Our starting design is a 69-residue helical minibinder that lays its second and third helices against a DUF2267 domain-containing protein from Nitrobacteraceae. All structures and binding effects here come from computation, not measurement.

Target: MDELIERLADKAGLEKAVAGKSVGIILGFLRNEGPQEPVQALIDTIPGAEAAIESANESRGGLGRLMGASLMGGGVMAMGARLMGLGLGMGDIKKLAHELFHIGREKIGADRMQTIIAETPGLRQFT

Starting binder: MKEKIIKEAKEIEEKIEDKAEAFAKLGSLAVKEYPEHAEEFQELFFSAMEKGQSFKEYLEKFLEIIKND

Modelled complex:
């Protein structure tokens, strides 16, 4: 987890605490909206990912609960809004997404990562 | 259906001060009511936030997407 956070923080120009929170938000979104098997495989390769997701869920507030019930792609907009609430601009979000996709290809292979990108509503716009 | 979206959008704009939260809530309403346009609404949300569009401009673009329903 620390290595992942450092890579994302460095790539996106974020403080480590913000990058860590962002990872929890993004992985939580993927678990809720993405294809279950490849997303869980990705999460399993990242020590501390489950704890980060749970921590992000506890701090979501009402926006996250509303968006957690929507399976038709509203979750990607909720994720974006939460990241912007941490101070991220669109450029920061794009950099985070690109680096996370790169790490995912390293961890679970290009085919599984592409499945996540293709089957998670709203994620293709960040490729 | 446009009347419902316009009414709900006005309530969102009046009640929610955080811009990103308000935009996400309108986008989620649009996806719920018109799931066949979900990708277009998602793209519009992120484009609108990147460009700094007003809530009114954002709503107008959603209504254009819905025009055939």
């Amino acid at each position: 987890m620390d290595e992942l956070i450092e890579r994302l923080a460095d790539k996106a120009g974020l403080e480590k605490a913000v990058a860590g929170k962002s990872v929890g938000i993004i992985l939580g979104f993927l678990r809720n909206e993405g294809p279950q098997e490849p997303v869980q495989a990705l999460i399993d390769t990242i020590p501390g990912a489950e704890a980060a997701i749970e921590s992000a869920n506890e701090s979501r507030g009402g926006l996250g609960r509303l968006m957690g019930a929507s399976l038709m792609g509203g979750g990607v907009m909720a994720m974006g809004a939460r990241l912007m609430g941490l101070g991220l601009g669109m450029g920061d979000i794009k950099k985070l997404a690109h680096e996370l996709f790169h790490i995912g290809r390293e961890k679970i292979g290009a085919d599984r990562m592409q499945t996540i990108i293709a089957e998670t509503p709203g994620l293709r716009q960040f490729t | 259906m446009k009347e419902k979206i316009i009414k709900e959008a006005k309530e969102i704009e009046e009640k929610i001060e955080d811009k990103a939260e308000a935009f996400a809530k309108l986008g989620s309403l649009a996806v719920k009511e018109y799931p066949e346009h979900a990708e277009e609404f998602q793209e519009l949300f992120f484009s609108a936030m990147e460009k700094g569009q007003s809530f009114k401009e954002y709503l107008e673009k959603f209504l254009e997407i819905i025009k055939n329903d």

On binder helix 2, A20 rests against the target's A81 and M84, and A24 against its M77. On helix 3, F45 and M49 meet the same methionines, while F46 reaches into a hydrophobic pocket. Around them, the binder's Q42 hydrogen-bonds to the target backbone, and its E39 and E50 form salt bridges with target R124 and K94. Each mutant is built from the best design so far, the current lead, and compared with it.

We begin with V31A and F41Y. Binder V31 grazes the target's M72, G73, G74 and M77, and F41 only brushes M77. In the prediction, the pair appears inconsequential for binding. Both new side chains just skim target M77, suggesting that these peripheral positions have little to lose. The starting design remains the lead.

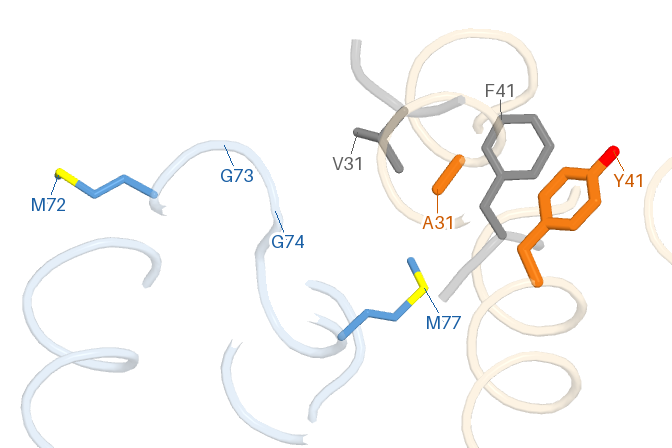
V31A and F41Y near target M72, G73, G74 and M77, with old side chains in gray, new ones in orange and target residues in blue. Dashes in these pictures mark polar contacts in a single prediction; the description keeps to bonds found in a majority of the models.

Next come Q42F and E43D. Binder Q42 hydrogen-bonds to the backbone of target G73 and G122 and leans on V76, while E43 lightly touches target Q125. Incorporating these mutations is predicted to reduce affinity sharply, and the mutant has no reliable placement on the target. Phenylalanine is bulky and cannot replace glutamine's hydrogen bonds, a plausible cause, although E43D may contribute.

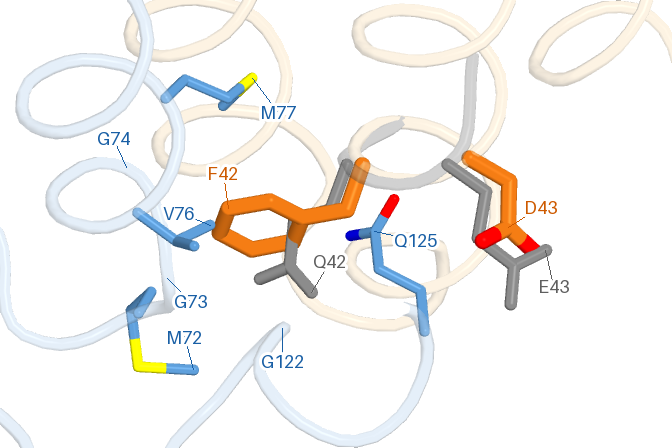
Q42F and E43D laid onto the earlier design's pose, near target G73, V76, G122 and Q125.

F46M and E50W change neighboring turns of helix 3. Binder F46 fills the pocket formed by target V76, G80, M84, M90, Q125 and F126. E50 lies against target M90 and pairs with K94. Relative to the current lead, this mutant is expected to bind far worse. Its pose is uncertain. A flexible methionine may fill the pocket less well than a flat ring, and tryptophan adds bulk at the rim, but the effects cannot be separated.

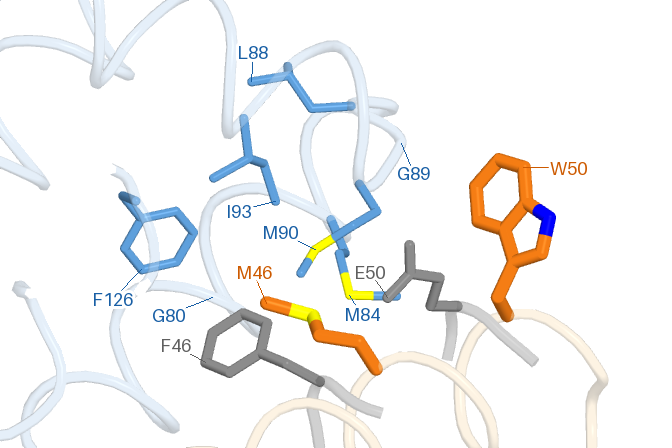
F46M and E50W beside target G80, M84, M90, I93 and F126.

A24F enlarges the alanine facing target M77, and E39Q neutralizes the glutamate paired with target R124. The modelled combination appears detrimental to binding. No dependable pose emerges. A ring may be difficult to accommodate where a methyl group sat between helices, and glutamine cannot form the salt bridge.

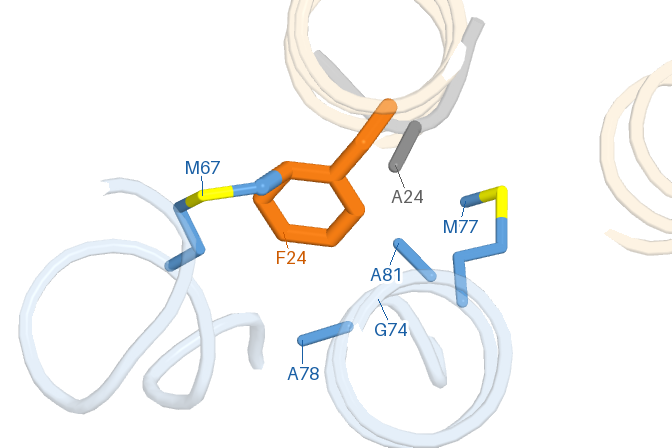
A24F near target M67, M77, A78 and A81.

K25N replaces a lysine that grazes target L66, and E50G removes the side chain that meets target M90 and K94. Incorporating both is predicted to leave affinity about the same. Binder N25 now rests on target M67, G50 hardly reaches M90, and Q42 fits more closely against target G122. The salt bridge to K94 seems dispensable here, though the new contacts could be offsetting its loss. Neither mutation is kept.

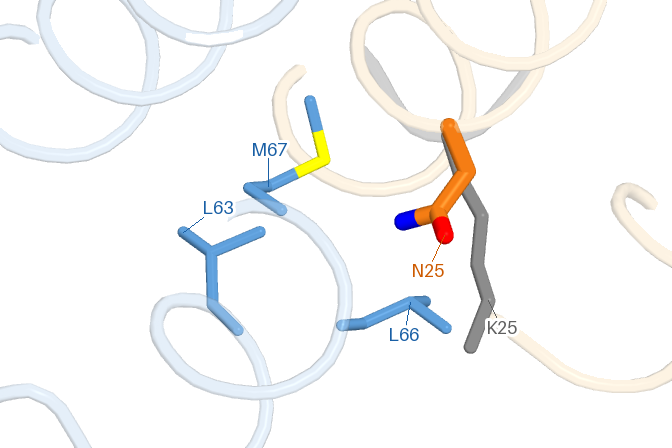
K25N beside target L63, L66 and M67.

In the next mutant, E21M alters a residue in faint contact with target A81, and F45N replaces a ring lying against target M77. Compared with the lead, the computed binding is far weaker. The binder finds no convincing position. Swapping phenylalanine for a small polar amide probably strips cover from the target's greasy methionine, though E21M could share the blame.

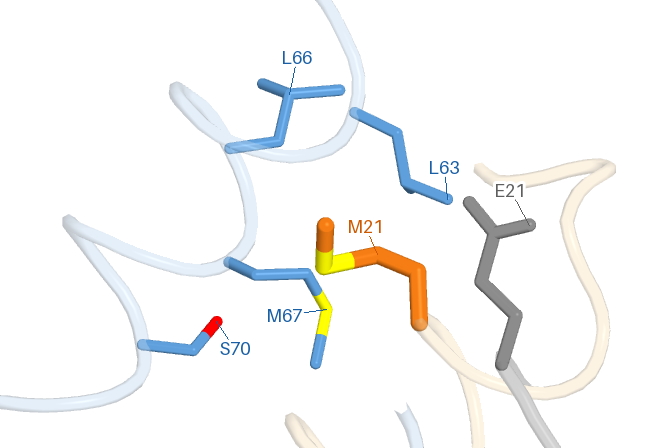
E21M near target L63, L66, M67 and S70.

E43R reverses a charge at the edge of target Q125, while F46Q changes the occupant of the hydrophobic pocket. Together they appear strongly detrimental to predicted binding. The pose is again unresolved. Burying glutamine would cost it hydrogen bonds to water with few replacements available, which makes F46Q the likelier culprit.

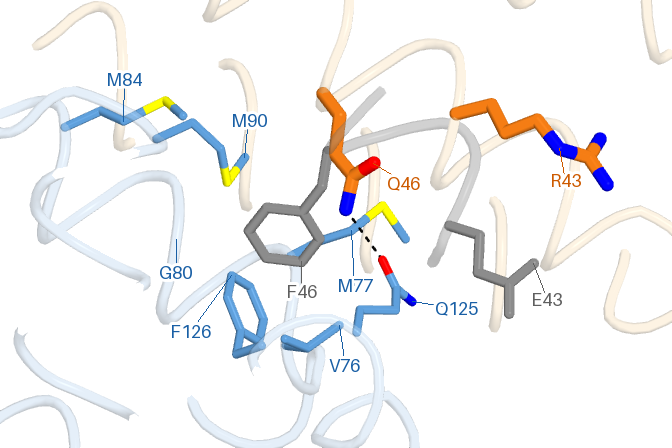
F46Q and E43R among target V76, G80, M84, M90, Q125 and F126.

F46M returns, now with M49Y. Both original binder residues touch target M84, F46 from within the pocket and M49 from beside it. Incorporating this pair is expected to reduce affinity greatly, and the complex cannot be modelled with confidence. Methionine at 46 has now fared badly with different partners, which strengthens the case for a ring without isolating it. Tyrosine may also be too rigid to settle against target M84.

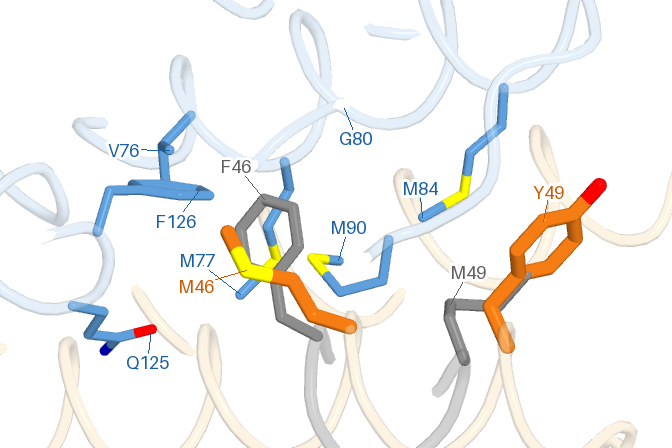
F46M and M49Y near target V76, M77, M84, M90 and F126.

A24R, Q42I and E43R arrive together. The original residues respectively touch target M77, hydrogen-bond to its G73 and G122 backbone, and brush its Q125. Relative to the current lead, the mutant is predicted to bind worse.

This time there is a pose to inspect. Binder R24 reaches target M77 and A78, I42 meets V76, M77 and G122, and R43 lies along Q125. However, position 42 loses its hydrogen bonds, and binder A20 loses contact with target M84. The added contact apparently does not repay those losses.

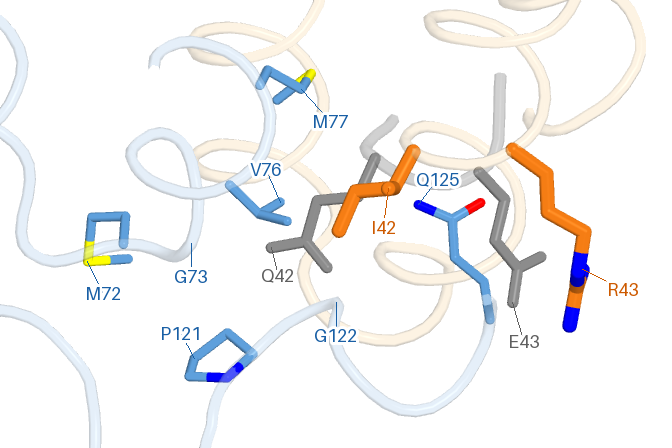
Q42I and E43R near target G73, V76, M77, G122 and Q125.

A24E puts a charge where alanine faces target M77, and M49G removes the side chain touching target M84. In the model, these appear highly detrimental to binding. No trustworthy arrangement is found. Either could be responsible: a carboxylate is poorly suited to a nonpolar surface, and glycine both gives up hydrophobic contact and tends to loosen a helix.

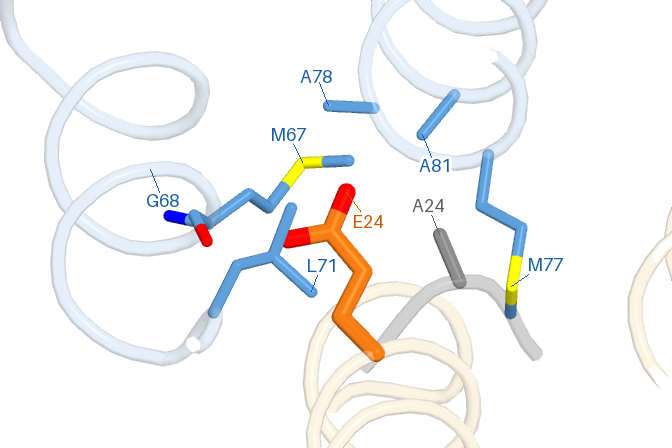
A24E near target M67, L71, M77, A78 and A81.

Now consider S28I and Q42N. Binder S28 only skims target G74 and M77, while Q42 supplies the hydrogen bonds to target G73 and G122. Incorporating the pair is predicted to boost affinity, and this mutant becomes the current lead.

Binder I28 settles against target L71 and G74. N42 keeps the hydrogen bond to G73 and nestles against V76 and G122, while the binder's V31 and E43 gain contact with target G74 and Q125, respectively. Isoleucine plausibly covers a nonpolar patch that serine left open, and asparagine preserves the amide chemistry that phenylalanine and isoleucine lacked at 42. The credit belongs to the pair.

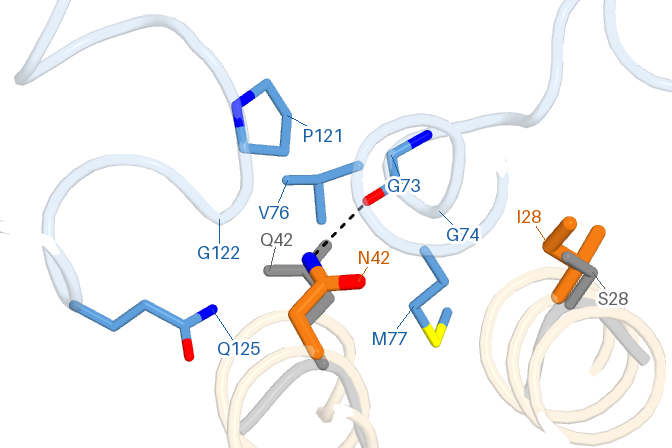
Q42N and S28I near target G73, G74, V76, M77 and G122.

E33Y, E36K and I66V fall in binder helix 2, the following loop and helix 4. None of the original residues has a persistent contact with the target. Against the current lead, this mutant is expected to bind far better, and all three mutations are carried forward.

The new residues do not engage the target either, and binder V31 loses contact with target G73 and G74, so the contacts do not explain the gain. A change in the binder's own packing or charge balance is possible.

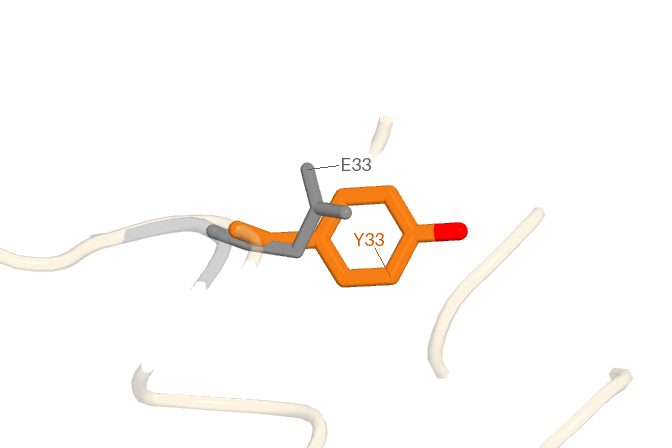
E33Y, with no target residue close enough to be drawn.

K7E in helix 1 and D18N in the loop after it also replace residues with no regular target contact. Computationally, they appear inconsequential for binding. Both stay off the interface. Elsewhere, binder E39 regains a salt bridge to target R124 and binder E21 loses a contact with target G62, small shifts that may cancel. The lead is unchanged.

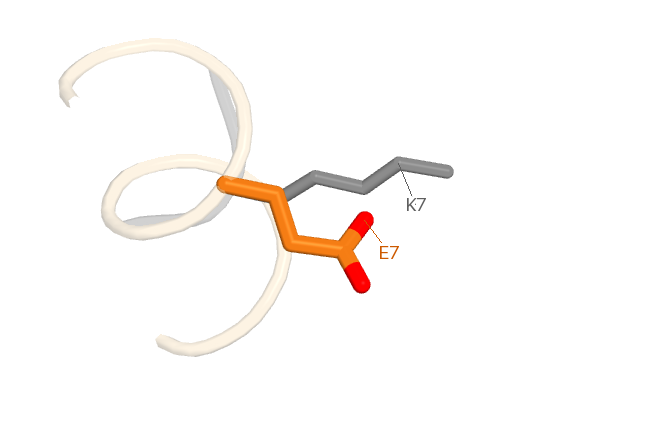
K7E, with no target residue near enough to show.

M1S and I5L alter the binder's N-terminal end, where neither original residue holds on to the target. Incorporating them is predicted to boost affinity, and both join the lead. The replacements make no lasting target contact, leaving the result unexplained by the interface. Serine often caps helices and leucine favors them more than isoleucine does, so a steadier helix 1 is one possibility.

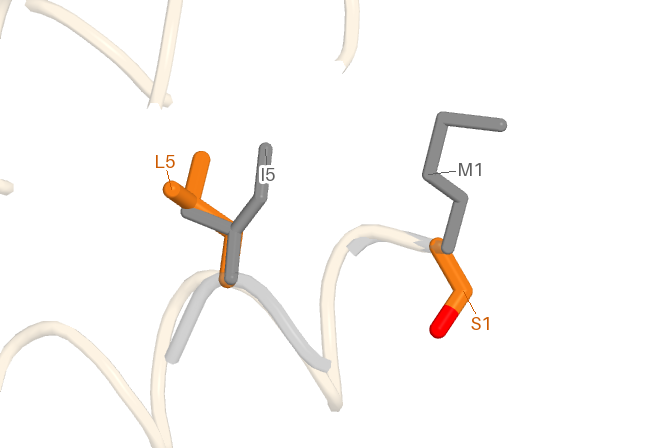
M1S and I5L, with no target residue within drawing range.

Next are I28F and E50Q. In the current lead, binder I28 sits among target L66, L71 and A78, and E50 still meets target M90 and K94. Relative to that lead, predicted binding is far worse. The mutant has no well-defined pose. Since losing the charge at 50 was tolerated in the glycine mutant, suspicion falls mainly on F28, whose ring may overfill a space that suits isoleucine.

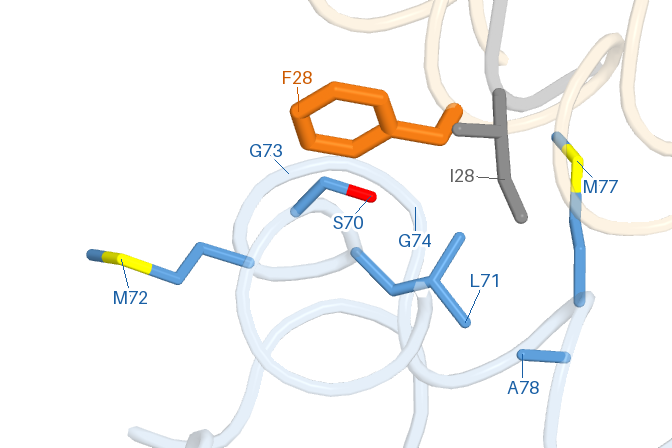
I28F near target L71, M72, G74, M77 and A78.

A20K lengthens the small residue tucked against target A81 and M84, and F46L replaces the ring in the pocket. This pair appears very detrimental to modelled binding, and where the binder would sit is unclear. Lysine probably brings too much length and charge to a close nonpolar contact. Leucine is hydrophobic but may not fill the pocket as phenylalanine does.

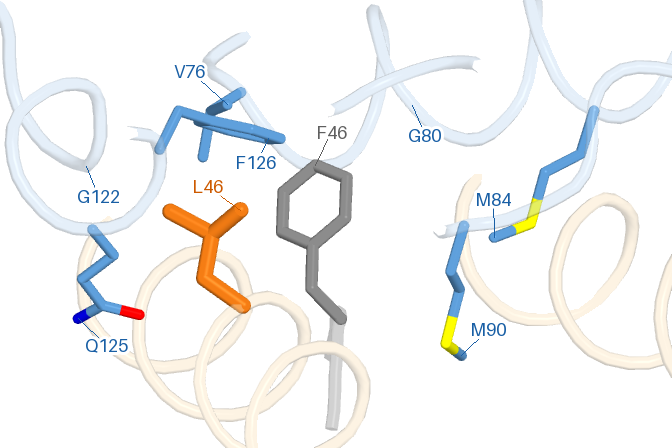
F46L among target V76, G80, M84, M90, Q125 and F126.

E21T, E39D and F46Y come as a set. Binder E21 now lies against target G62 and L63, E39 touches target P121 and hydrogen-bonds to the G122 backbone, and F46 occupies its usual pocket. Incorporating all three is expected to reduce affinity substantially. No credible pose results. The shorter side chains at 21 and 39 may fall short of their partners, and tyrosine would push a hydroxyl into largely nonpolar surroundings.

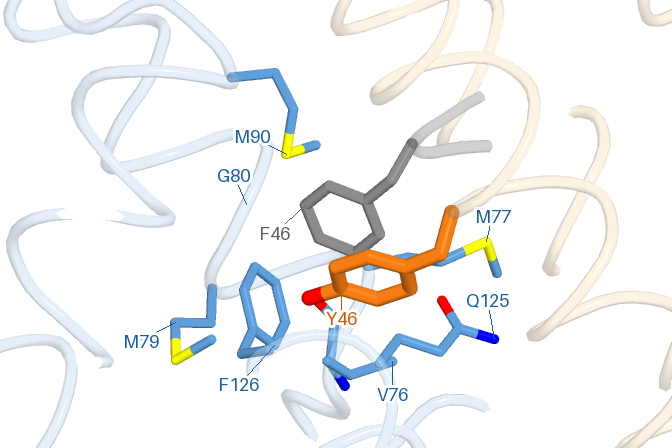
F46Y among target V76, M77, G80, M90, Q125 and F126.

E21Y and F46W enlarge the residue beside target G62 and L63 and the one in the pocket. Compared with the current lead, this mutant is predicted to bind worse.

Binder W46 keeps phenylalanine's partners and also reaches target I93, while Y21 retains L63 but loses G62. Contacts also disappear between binder K25 and target L63, binder E43 and target Q125, and binder F45 and target A81. The larger rings may fit only by easing the rest of the interface apart.

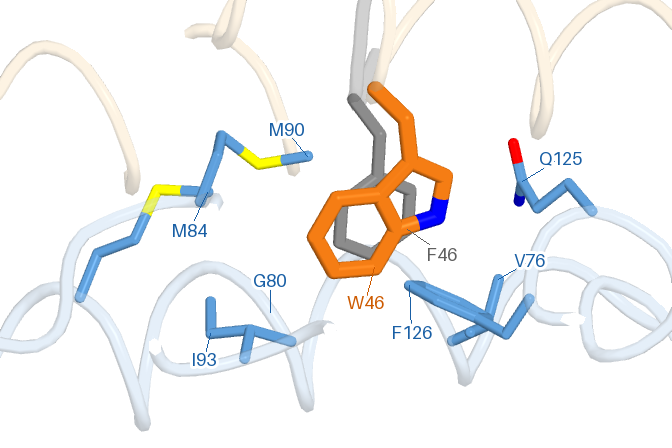
F46W among target V76, G80, M84, M90, I93 and F126.

E21R reverses the charge next to target G62 and L63, and A24L enlarges the alanine facing target M77. The combination appears strongly detrimental to computed binding.

Binder L24 touches target M77, A78 and A81, and the binder's I28 and F46 pick up target G74 and M77, respectively. But R21 has no stable partner, binder A20 lets go of target A81 and M84, and binder K25 leaves target L63. Leucine may act as a wedge under helix 2. That would fit the poorer outcome of every mutant with a larger residue at 24, although each carried other mutations.

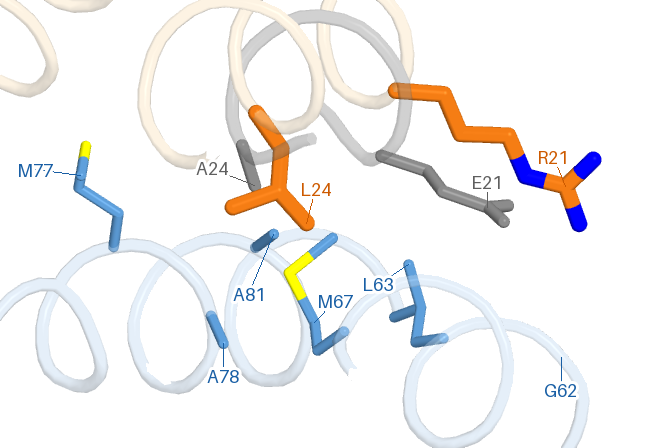
A24L and E21R near target G62, L63, M77, A78 and A81.

The best design overall is therefore the lead that M1S and I5L completed, which also carries S28I, Q42N, E33Y, E36K and I66V. It is predicted to bind far better than the starting design, and its interface is modelled with confidence.

Final binder: SKEKLIKEAKEIEEKIEDKAEAFAKLGILAVKYYPKHAEEFNELFFSAMEKGQSFKEYLEKFLEIVKND

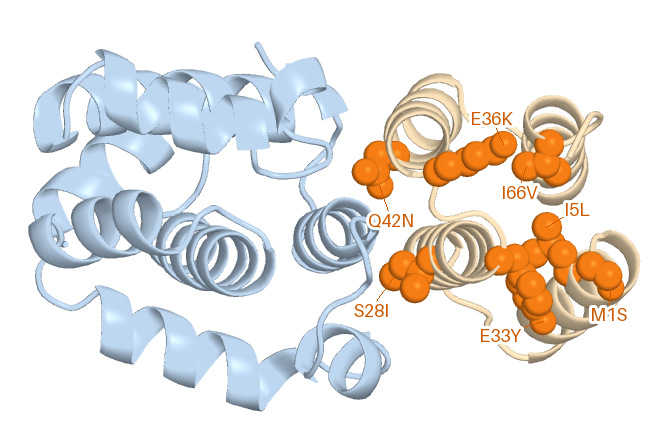
The final complex, with the target in pale blue, the binder in pale orange and side chains that differ from the start as orange spheres.

So what does this target want? The predictions favor a close hydrophobic fit, centered on phenylalanine at binder position 46 in the pocket of target V76, G80, M84, M90, Q125 and F126. Every mutant with a smaller, larger or more polar residue there fared worse, though none changed that position alone. Beside it, they favor keeping binder F45 and M49 over the target's methionines, alanines at 20 and 24 where the helices come close, and a medium-sized hydrophobe such as isoleucine at 28, facing target L66, L71 and A78.

Around that core, the models prefer an amide at binder position 42 that can hydrogen-bond to the target's G73 backbone. The binder's glutamates at 21 and 39 are worth retaining for their contacts near target L63 and G122, while the salt bridge from position 50 looks more negotiable. Positions away from the interface deserve attention too, since some predicted gains arose there. The things to avoid are bulk or charge in place of the small alanines, polar groups in the hydrophobic core, and larger side chains that gain a local contact at the expense of their neighbors' fit.